Substitutions in a minibinder against an HPt domain-containing protein

The target is an HPt domain-containing protein.

Target sequence: MINPNKNNEPLDLTYLRDMSGDSAEFIIEMLDLFKAQTPLYIADLGDAIAAKDWPRASGCAHKIKPTFAYVGREDAKEHMQMMERNARELTDVDQLPAAYEEICKFADVLYQQLDQAKANLQK

Starting binder sequence: SPLDKIELNIFLERKMALILKRLMRRAKGDKKKSAKLENIRKVMIAKLERVKGPEAEEAREVIEILRQ

The predicted pose of the binder on its target:
């Protein structure tokens, strides 16, 4: 699922650069958006899992996935894909709290990397 | 295409569209910046045009924002 060894690598912004024609201004706005929105969706996902509201949990996981793809963390995107599908299909839902804890640990690293990537673009 | 690699979140796409419109207004008179932002607009519209099912109407609303 999430590979902690990738936490030691800079974010891969190839998708954002290709999409934007290397517009640093657009990329910075996207990083700010990701940093502002991701914690809200993760908190809502946690609340949904605690309430066993699986349709809501699936929706939260769906909303988080694109951010991880935009910053090159395909492993985290695939982890969210599994959480979304399992919540939608009511499969292995007893494992979703542990999967959520993995995302929280990853998100703490991601937020620091988003700040670093933004700082590097502003040089 | 970067469009084909990223699964769509309509709420995120709406936020991106509003950001893009603001940046396009600020880039008026700067041909290099405007061309880059126009490419982003085209990529976003193309991705949104492929949306089917229950989110299709919401995707059309975002396309309308991008076309204004």
């Amino acid at each position: 699922m999430i590979n902690p060894n990738k936490n030691n690598e800079p974010l891969d912004l190839t998708y954002l650069r290709d999409m934007s024609g290397d517009s640093a201004e657009f990329i910075i706005e996207m990083l700010d958006l990701f940093k502002a929105q991701t914690p809200l969706y993760i908190a809502d996902l946690g609340d949904a899992i605690a309430a066993k509201d699986w349709p809501r949990a699936s929706g939260c996981a769906h909303k988080i996935k694109p951010t991880f793809a935009y910053v090159g963390r395909e492993d985290a995107k695939e982890h969210m894909q599994m959480m979304e599908r399992n919540a939608r299909e009511l499969t292995d839902v007893d494992q979703l709290p542990a999967a959520y804890e993995e995302i929280c640990k990853f998100a703490d690293v991601l937020y620091q990397q988003l700040d670093q990537a933004k700082a590097n673009l502003q040089k | 295409s970067p469009l084909d690699k990223i699964e769509l979140n309509i709420f995120l796409e709406r936020k991106m569209a509003l950001i893009l419109k603001r940046l396009m207004r600020r880039a008026k008179g700067d041909k290099k910046k405007s061309a880059k932002l126009e490419n982003i607009r085209k990529v976003m519209i193309a991705k949104l045009e492929r949306v089917k099912g229950p989110e299709a109407e919401e995707a059309r609303e975002v396309i309308e924002i991008l076309r204004q």

Every structure and binding change described here is a computational prediction rather than an experimental observation.

1. Problem: The starting binder is the first reference. Its L12, in helix 1, rests against target L33, F34 and Y70. What does L12→M do? Solution: The mutant scores far above the reference and replaces it. M12 keeps target F34 and Y70 and trades L33 for P66, while binder K15 and I19 gain contacts with target Q37 and M30. The flexible, unbranched methionine may fit this hydrophobic patch more easily than leucine.

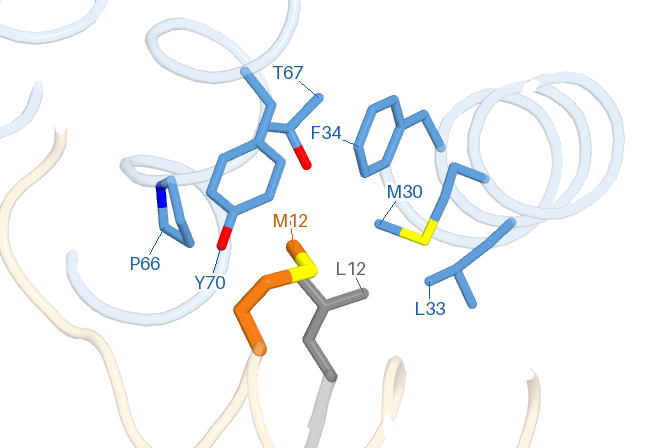
L12→M beside target M30, L33, F34, P66, T67 and Y70, with the old side chain gray, the new one orange and target residues blue. Only one of the repeated predictions is pictured each time, with dashes for its possible hydrogen bonds; the text follows the consensus of the predictions, so the two can differ.

2. Problem: L3, in the binder's N-terminal loop, touches target M19. How does L3→A fare? Solution: It is predicted to be neutral, and the reference keeps L3. Alanine finds no lasting partner, and binder K15 leaves target Q37. Neither lost contact appears to contribute much here.

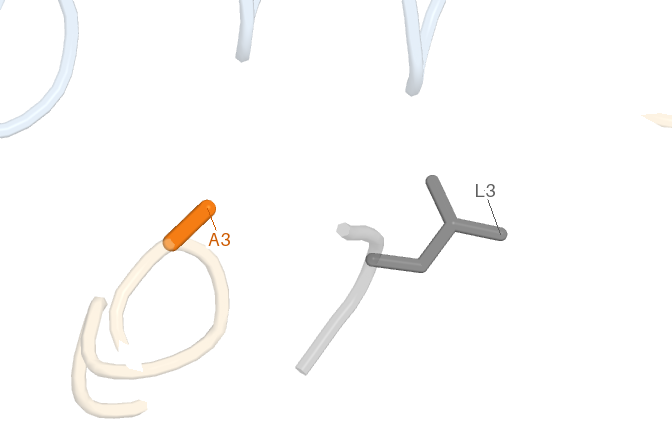
L3→A, with the old binder overlaid on the new pose and no target residue near enough to draw.

3. Problem: Binder K47, in helix 2, hydrogen-bonds to target Y15. What follows from K47→Q? Solution: The predicted effect is positive, and Q47 joins M12 in the reference. Glutamine preserves the bond, while binder L3 also reaches target Y15, and binder E7 gains a salt bridge to target K65 and contact with P66. A few contacts lapse, including binder M12 with target P66. A neutral amide may supply the hydrogen bond at a lower desolvation cost than charged lysine.

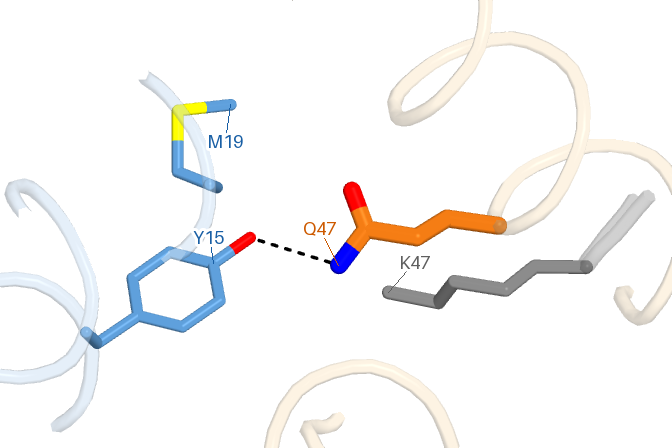
K47→Q with target Y15 and M19.

4. Problem: P2, in the binder's loop, has no persistent contact with the target. Does P2→I change predicted binding? Solution: The mutant scores level with the reference and is not kept. I2 lies against target Y15, and binder K36 meets target S23. Extra packing so near the end of the chain seems to add little.

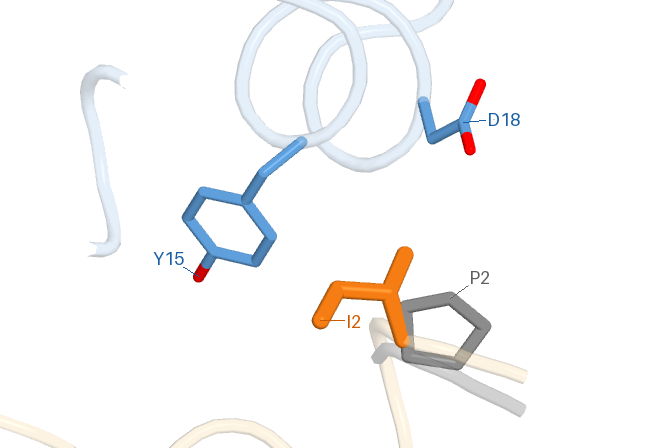
P2→I with target Y15 and D18.

5. Problem: Binder Q47 makes the hydrogen bond from helix 2 to target Y15. What is the effect of Q47→I? Solution: It is predicted to be strongly deleterious, so Q47 stays. Isoleucine only grazes target Y15, and its side chain cannot hydrogen-bond. Losing that polar link probably outweighs the new contact between binder M44 and target M19.

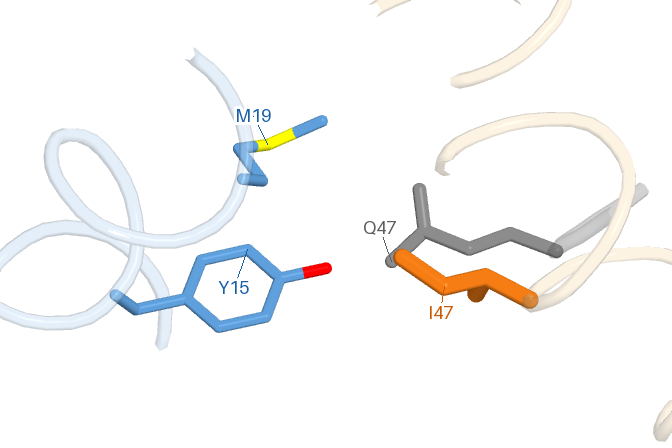
Q47→I with target Y15 and M19.

6. Problem: Binder I6, in the loop, sits against target Y15, A69 and Y70, while binder K36, in helix 2, hydrogen-bonds to the backbone of target G21. What do I6→V and K36→L do together? Solution: The pair is predicted to be neutral, and neither is retained. V6 holds target Y15 and Y70 but loses A69, and L36 replaces the hydrogen bond with packing against target G21 and S23. Valine may preserve the useful hydrophobic contacts, although opposing effects could also cancel.

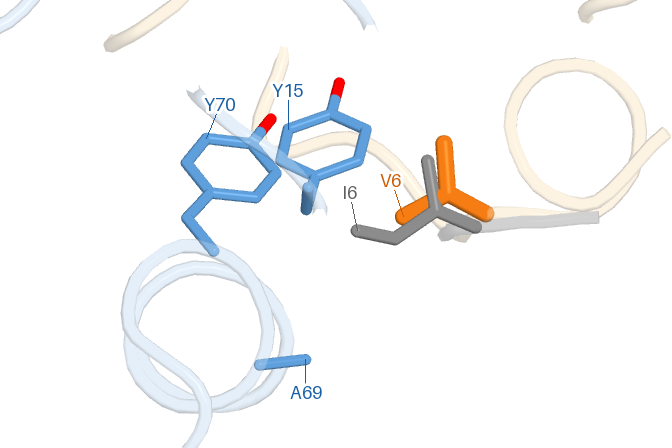
I6→V with target Y15, A69 and Y70.

7. Problem: E7, in the binder's loop, forms a salt bridge with target K65 and touches P66. How does E7→I compare? Solution: It scores far below the reference and is dropped. I7 merely brushes target Y15, and binder L3 loses target Y15, D18 and M19, though some contacts form elsewhere. Removing the charge ends the salt bridge and appears to disturb the neighbouring stretch of loop.

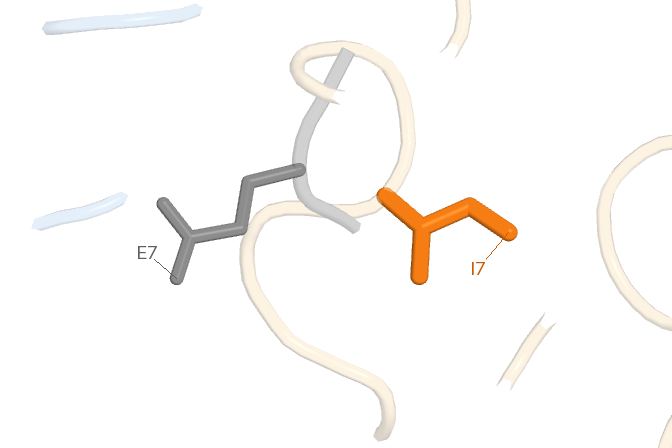
E7→I, with the old binder superposed on the new pose and no target residue within drawing range.

8. Problem: Binder M16, in helix 1, leans on target M30. What happens with M16→F? Solution: The substitution is predicted to impair binding, and M16 remains. The ring touches target M30, L33 and Y70, but binder E7 and N9 lose target P66, and binder L8 loses target Y70. The bulkier, stiffer side chain may gain its local packing by displacing the loop.

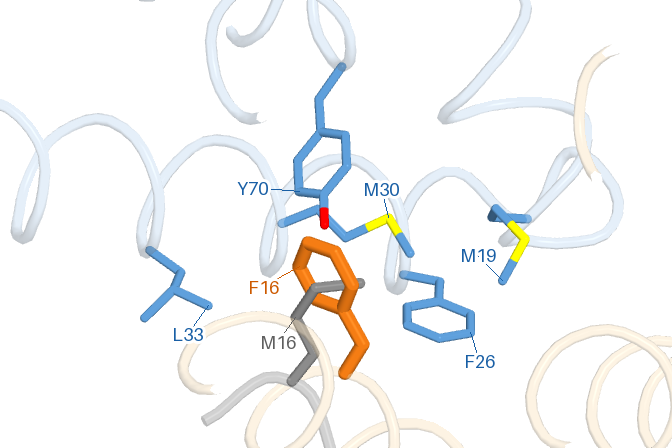
M16→F among target M19, F26, M30, L33 and Y70.

9. Problem: Binder E7 pairs with target K65 and touches P66, and binder Q47 bonds to target Y15. What comes of combining E7→T with Q47→H? Solution: The predicted effect is strongly negative, and the reference stands. Neither new residue holds a steady contact, and binder N9 exchanges its hydrogen bonds to target Y41, K63 and Y70 for bonds to H62. The loss of both polar links is a plausible cause, but the share due to each substitution is unknown.

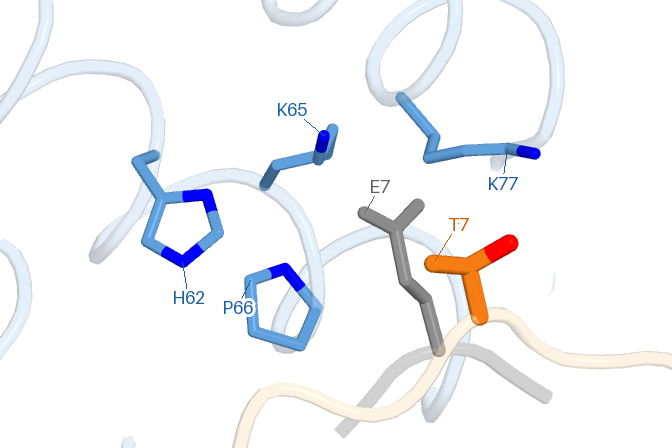
E7→T with target H62, K65, P66 and K77.

10. Problem: L8, in the binder's loop, lies against target Y70. How does L8→E fare? Solution: This mutant scores far below the reference, which keeps L8. E8 forms a salt bridge with target K77, but the binder shifts its pose, and its L3 leaves target Y15, D18 and M19. An ion pair apparently cannot repay the hydrophobic packing lost in the move.

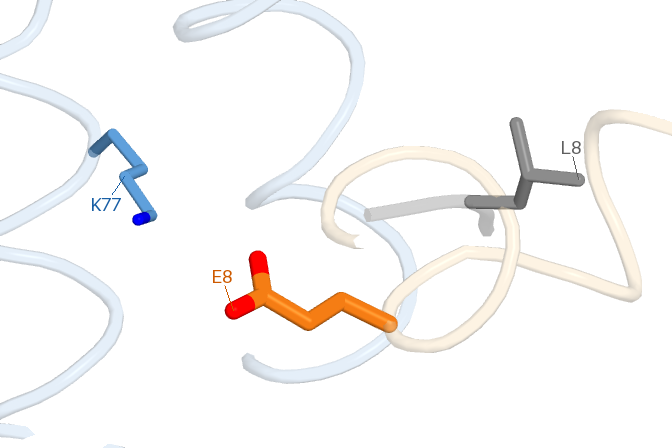
L8→E with target K77, the old binder overlaid on the new pose.

11. Problem: Binder I6 contacts target Y15, A69 and Y70 from the loop. What does I6→G do? Solution: It is predicted to impair binding severely and is not adopted. Glycine makes no stable contact, binder L3 loses target D18 and M19, and binder E7 loses target P66. Since valine is tolerated in mutant 6, the position probably needs a hydrophobic side chain that reaches both tyrosines. Glycine may also loosen the loop.

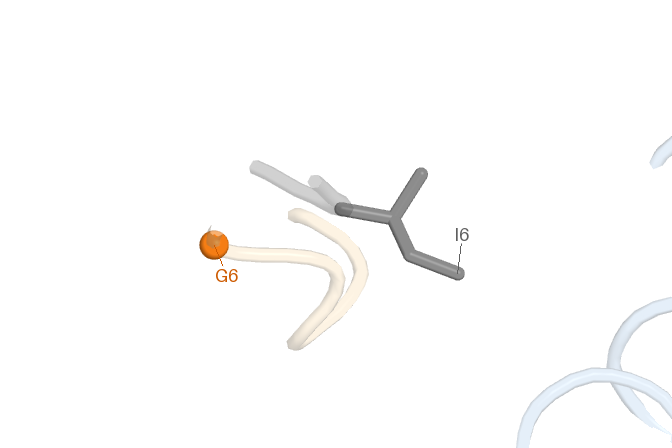
I6→G, with the old binder laid over the new pose and no target residue close enough to show.

12. Problem: Binder L8 touches target Y70, and binder I40, in helix 2, touches target S20 and F26. What is the result of L8→F with I40→V? Solution: Together they are predicted to be strongly deleterious, and both are discarded. F8 has no steady partner, V40 trades target F26 for M19, and binder N9 loses its bond to target Y41. Each position gives up contact with an aromatic target residue, so either or both could be responsible.

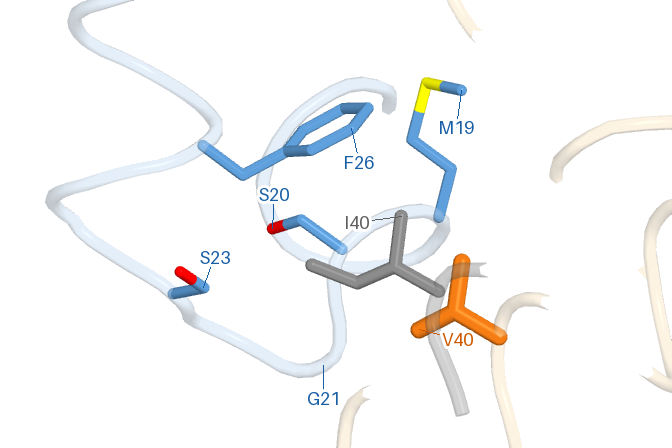
I40→V with target M19, S20, G21, S23 and F26.

13. Problem: In helix 1, binder I19 meets target E29, M30 and L33, and binder L20 meets target F26. How do I19→V and L20→Y perform together? Solution: The mutant scores about the same as the reference, which is unchanged. V19 contacts target F26, E29 and M30, while Y20 hardly reaches F26. Binder E7 switches its salt bridge from target K65 to K77. The contacts seem to be redistributed with little net effect.

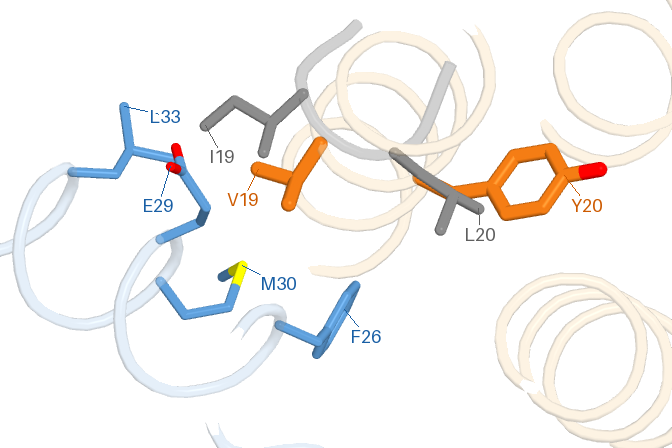
I19→V and L20→Y with target F26, E29, M30 and L33.

14. Problem: Binder K15, in helix 1, runs alongside target L33 and Q37. What does K15→R change? Solution: The predicted effect is negligible, and K15 stays. Arginine keeps target L33 and gives up Q37. Both side chains have an aliphatic stem, which may be all that this contact requires.

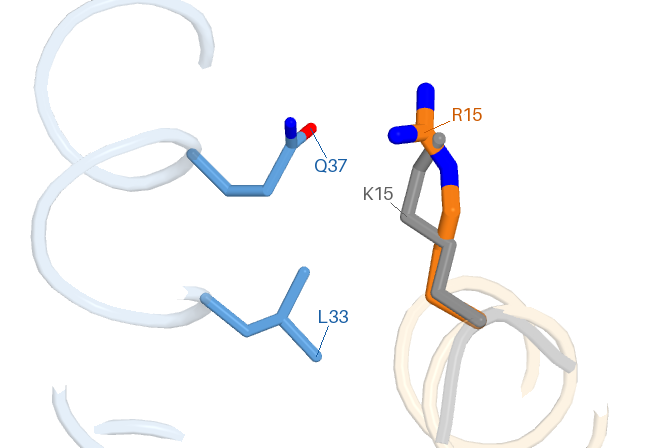
K15→R with target L33 and Q37.

15. Problem: Binder E7 bridges to target K65 and rests on P66. What is the effect of E7→D, which keeps the charge on a shorter side chain? Solution: The mutant scores below the reference and is set aside. D7 pairs with target K77 instead, and binder L8 loses target Y70. The shorter reach may fit this loop arrangement less well. The change of partner is unlikely to be the whole reason, since mutant 13 makes the same switch without penalty.

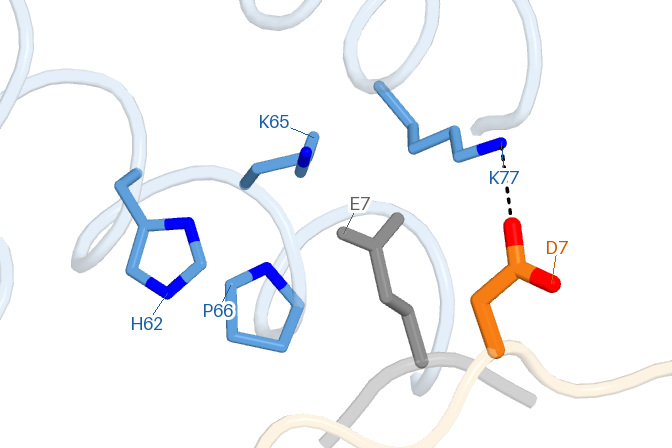
E7→D with target H62, K65, P66 and K77.

16. Problem: Binder M16 contacts target M30 from helix 1. How does M16→I compare? Solution: A large negative effect is predicted, so methionine is retained. I16 touches target F26, M30 and L33, yet binder L3, E7 and L8 lose target D18, P66 and Y70, respectively. As with phenylalanine, local gains come with losses in the loop, suggesting that a slim, flexible side chain lets helix and loop settle together.

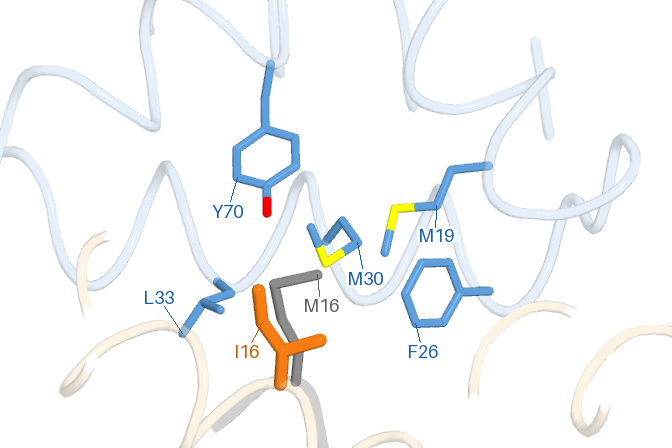
M16→I among target M19, F26, M30, L33 and Y70.

17. Problem: Binder P2 has no steady partner, and binder F11, in helix 1, only skims target Q37 and Y41. What do P2→I and F11→D do together? Solution: They are predicted to improve binding, and both enter the reference. I2 touches target Y15, and D11 packs against and hydrogen-bonds to target Y41, taking over that bond from binder N9. Binder M12 also gains target Y70. Because P2→I alone is neutral in mutant 4, the polar D11 is the likelier source of the gain, though it may depend on I2.

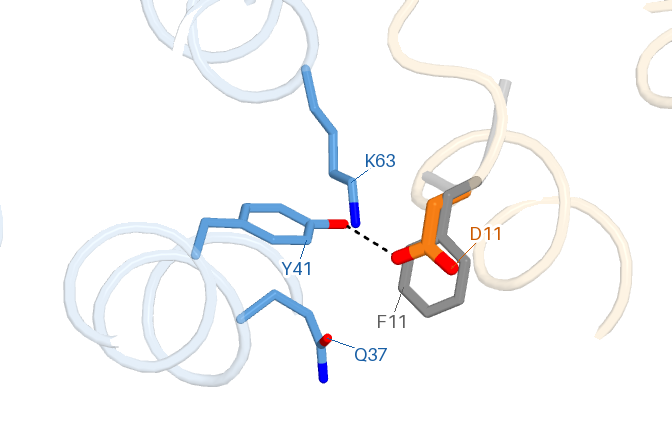
F11→D with target Q37, Y41 and K63.

18. Problem: With I2 and D11 in the reference, binder E7 still bridges to target K65 but no longer rests on P66. What does E7→D do here? Solution: It is predicted to be neutral, and E7 is kept. D7 loses the salt bridge and makes only glancing contact with target P66 and Y70. The contrast with mutant 15 suggests that the value of glutamate depends on the surrounding sequence, though the contacts do not clearly show why.

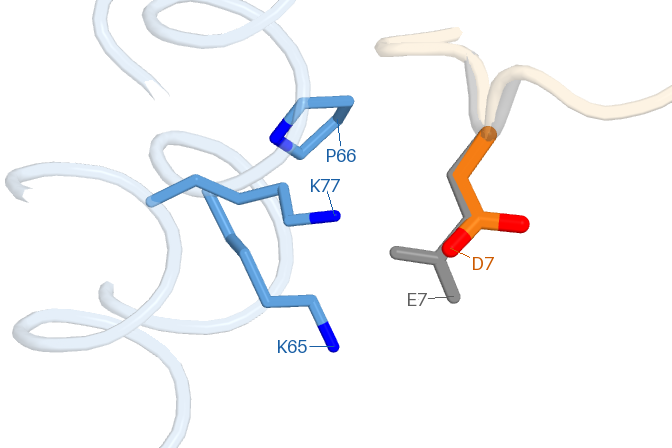
E7→D with target K65, P66 and K77.

19. Problem: Binder M12 now sits among target L33, F34, Q37, Y41 and Y70. What follows from M12→F? Solution: The mutant scores on a par with the reference and does not replace it. F12 contacts target L33, F34, T67 and Y70, and its backbone bonds to target Y41, while binder N9 loses its bond to target T67. The patch seems to accept either methionine or phenylalanine, perhaps because both reach farther than leucine.

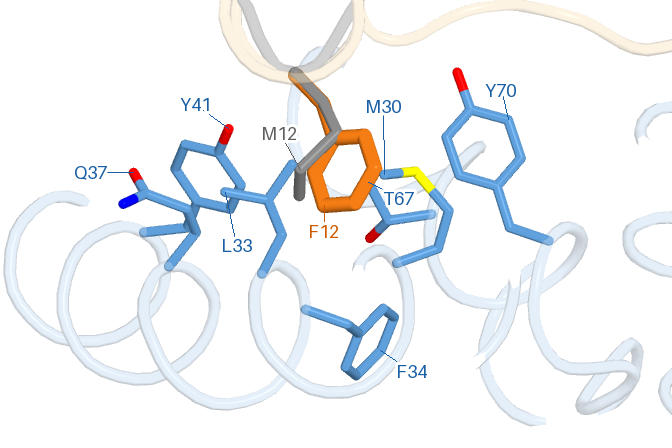
M12→F among target M30, L33, F34, Q37, Y41, T67 and Y70.

The best design overall is mutant 17, which carries P2→I, F11→D, L12→M and K47→Q. It scores far above the starting binder, and its interface is predicted with confidence.

Final binder sequence: SILDKIELNIDMERKMALILKRLMRRAKGDKKKSAKLENIRKVMIAQLERVKGPEAEEAREVIEILRQ

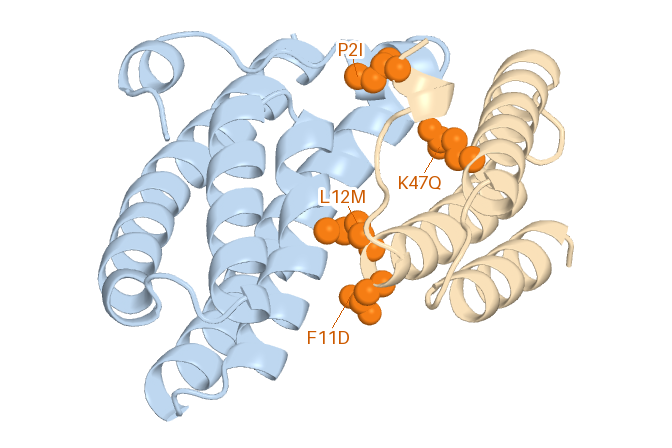
The whole final complex, with the target pale blue, the binder pale orange and side chains that differ from the start as orange spheres.

For this target, the predictions favor a hydrophobic face on helix 1 together with a well-seated N-terminal loop. Binder position 12 does best with methionine or phenylalanine against target L33, F34 and Y70, and position 16 with methionine against target M30. Position 6 calls for an aliphatic side chain spanning target Y15 and Y70. Leucine at 8 is worth keeping, as is isoleucine at 40, although the latter is tested only in a pair.

Among polar contacts, the predictions favor glutamine at binder position 47 for target Y15 and probably aspartate at 11 for target Y41. Glutamate at 7, facing target K65, is the safest choice, with aspartate tolerated in only one background. Binder positions 2, 3 and 15 accept the substitutions tried, as do 19, 20 and 36 within double mutants.

The choices to avoid in the binder are glycine at 6, an uncharged residue at 7, an acid at 8, isoleucine or phenylalanine at 16, and loss of the hydrogen bond at 47. A new local contact is a poor guide by itself, since several low-scoring mutants gain one while losing contacts along the loop.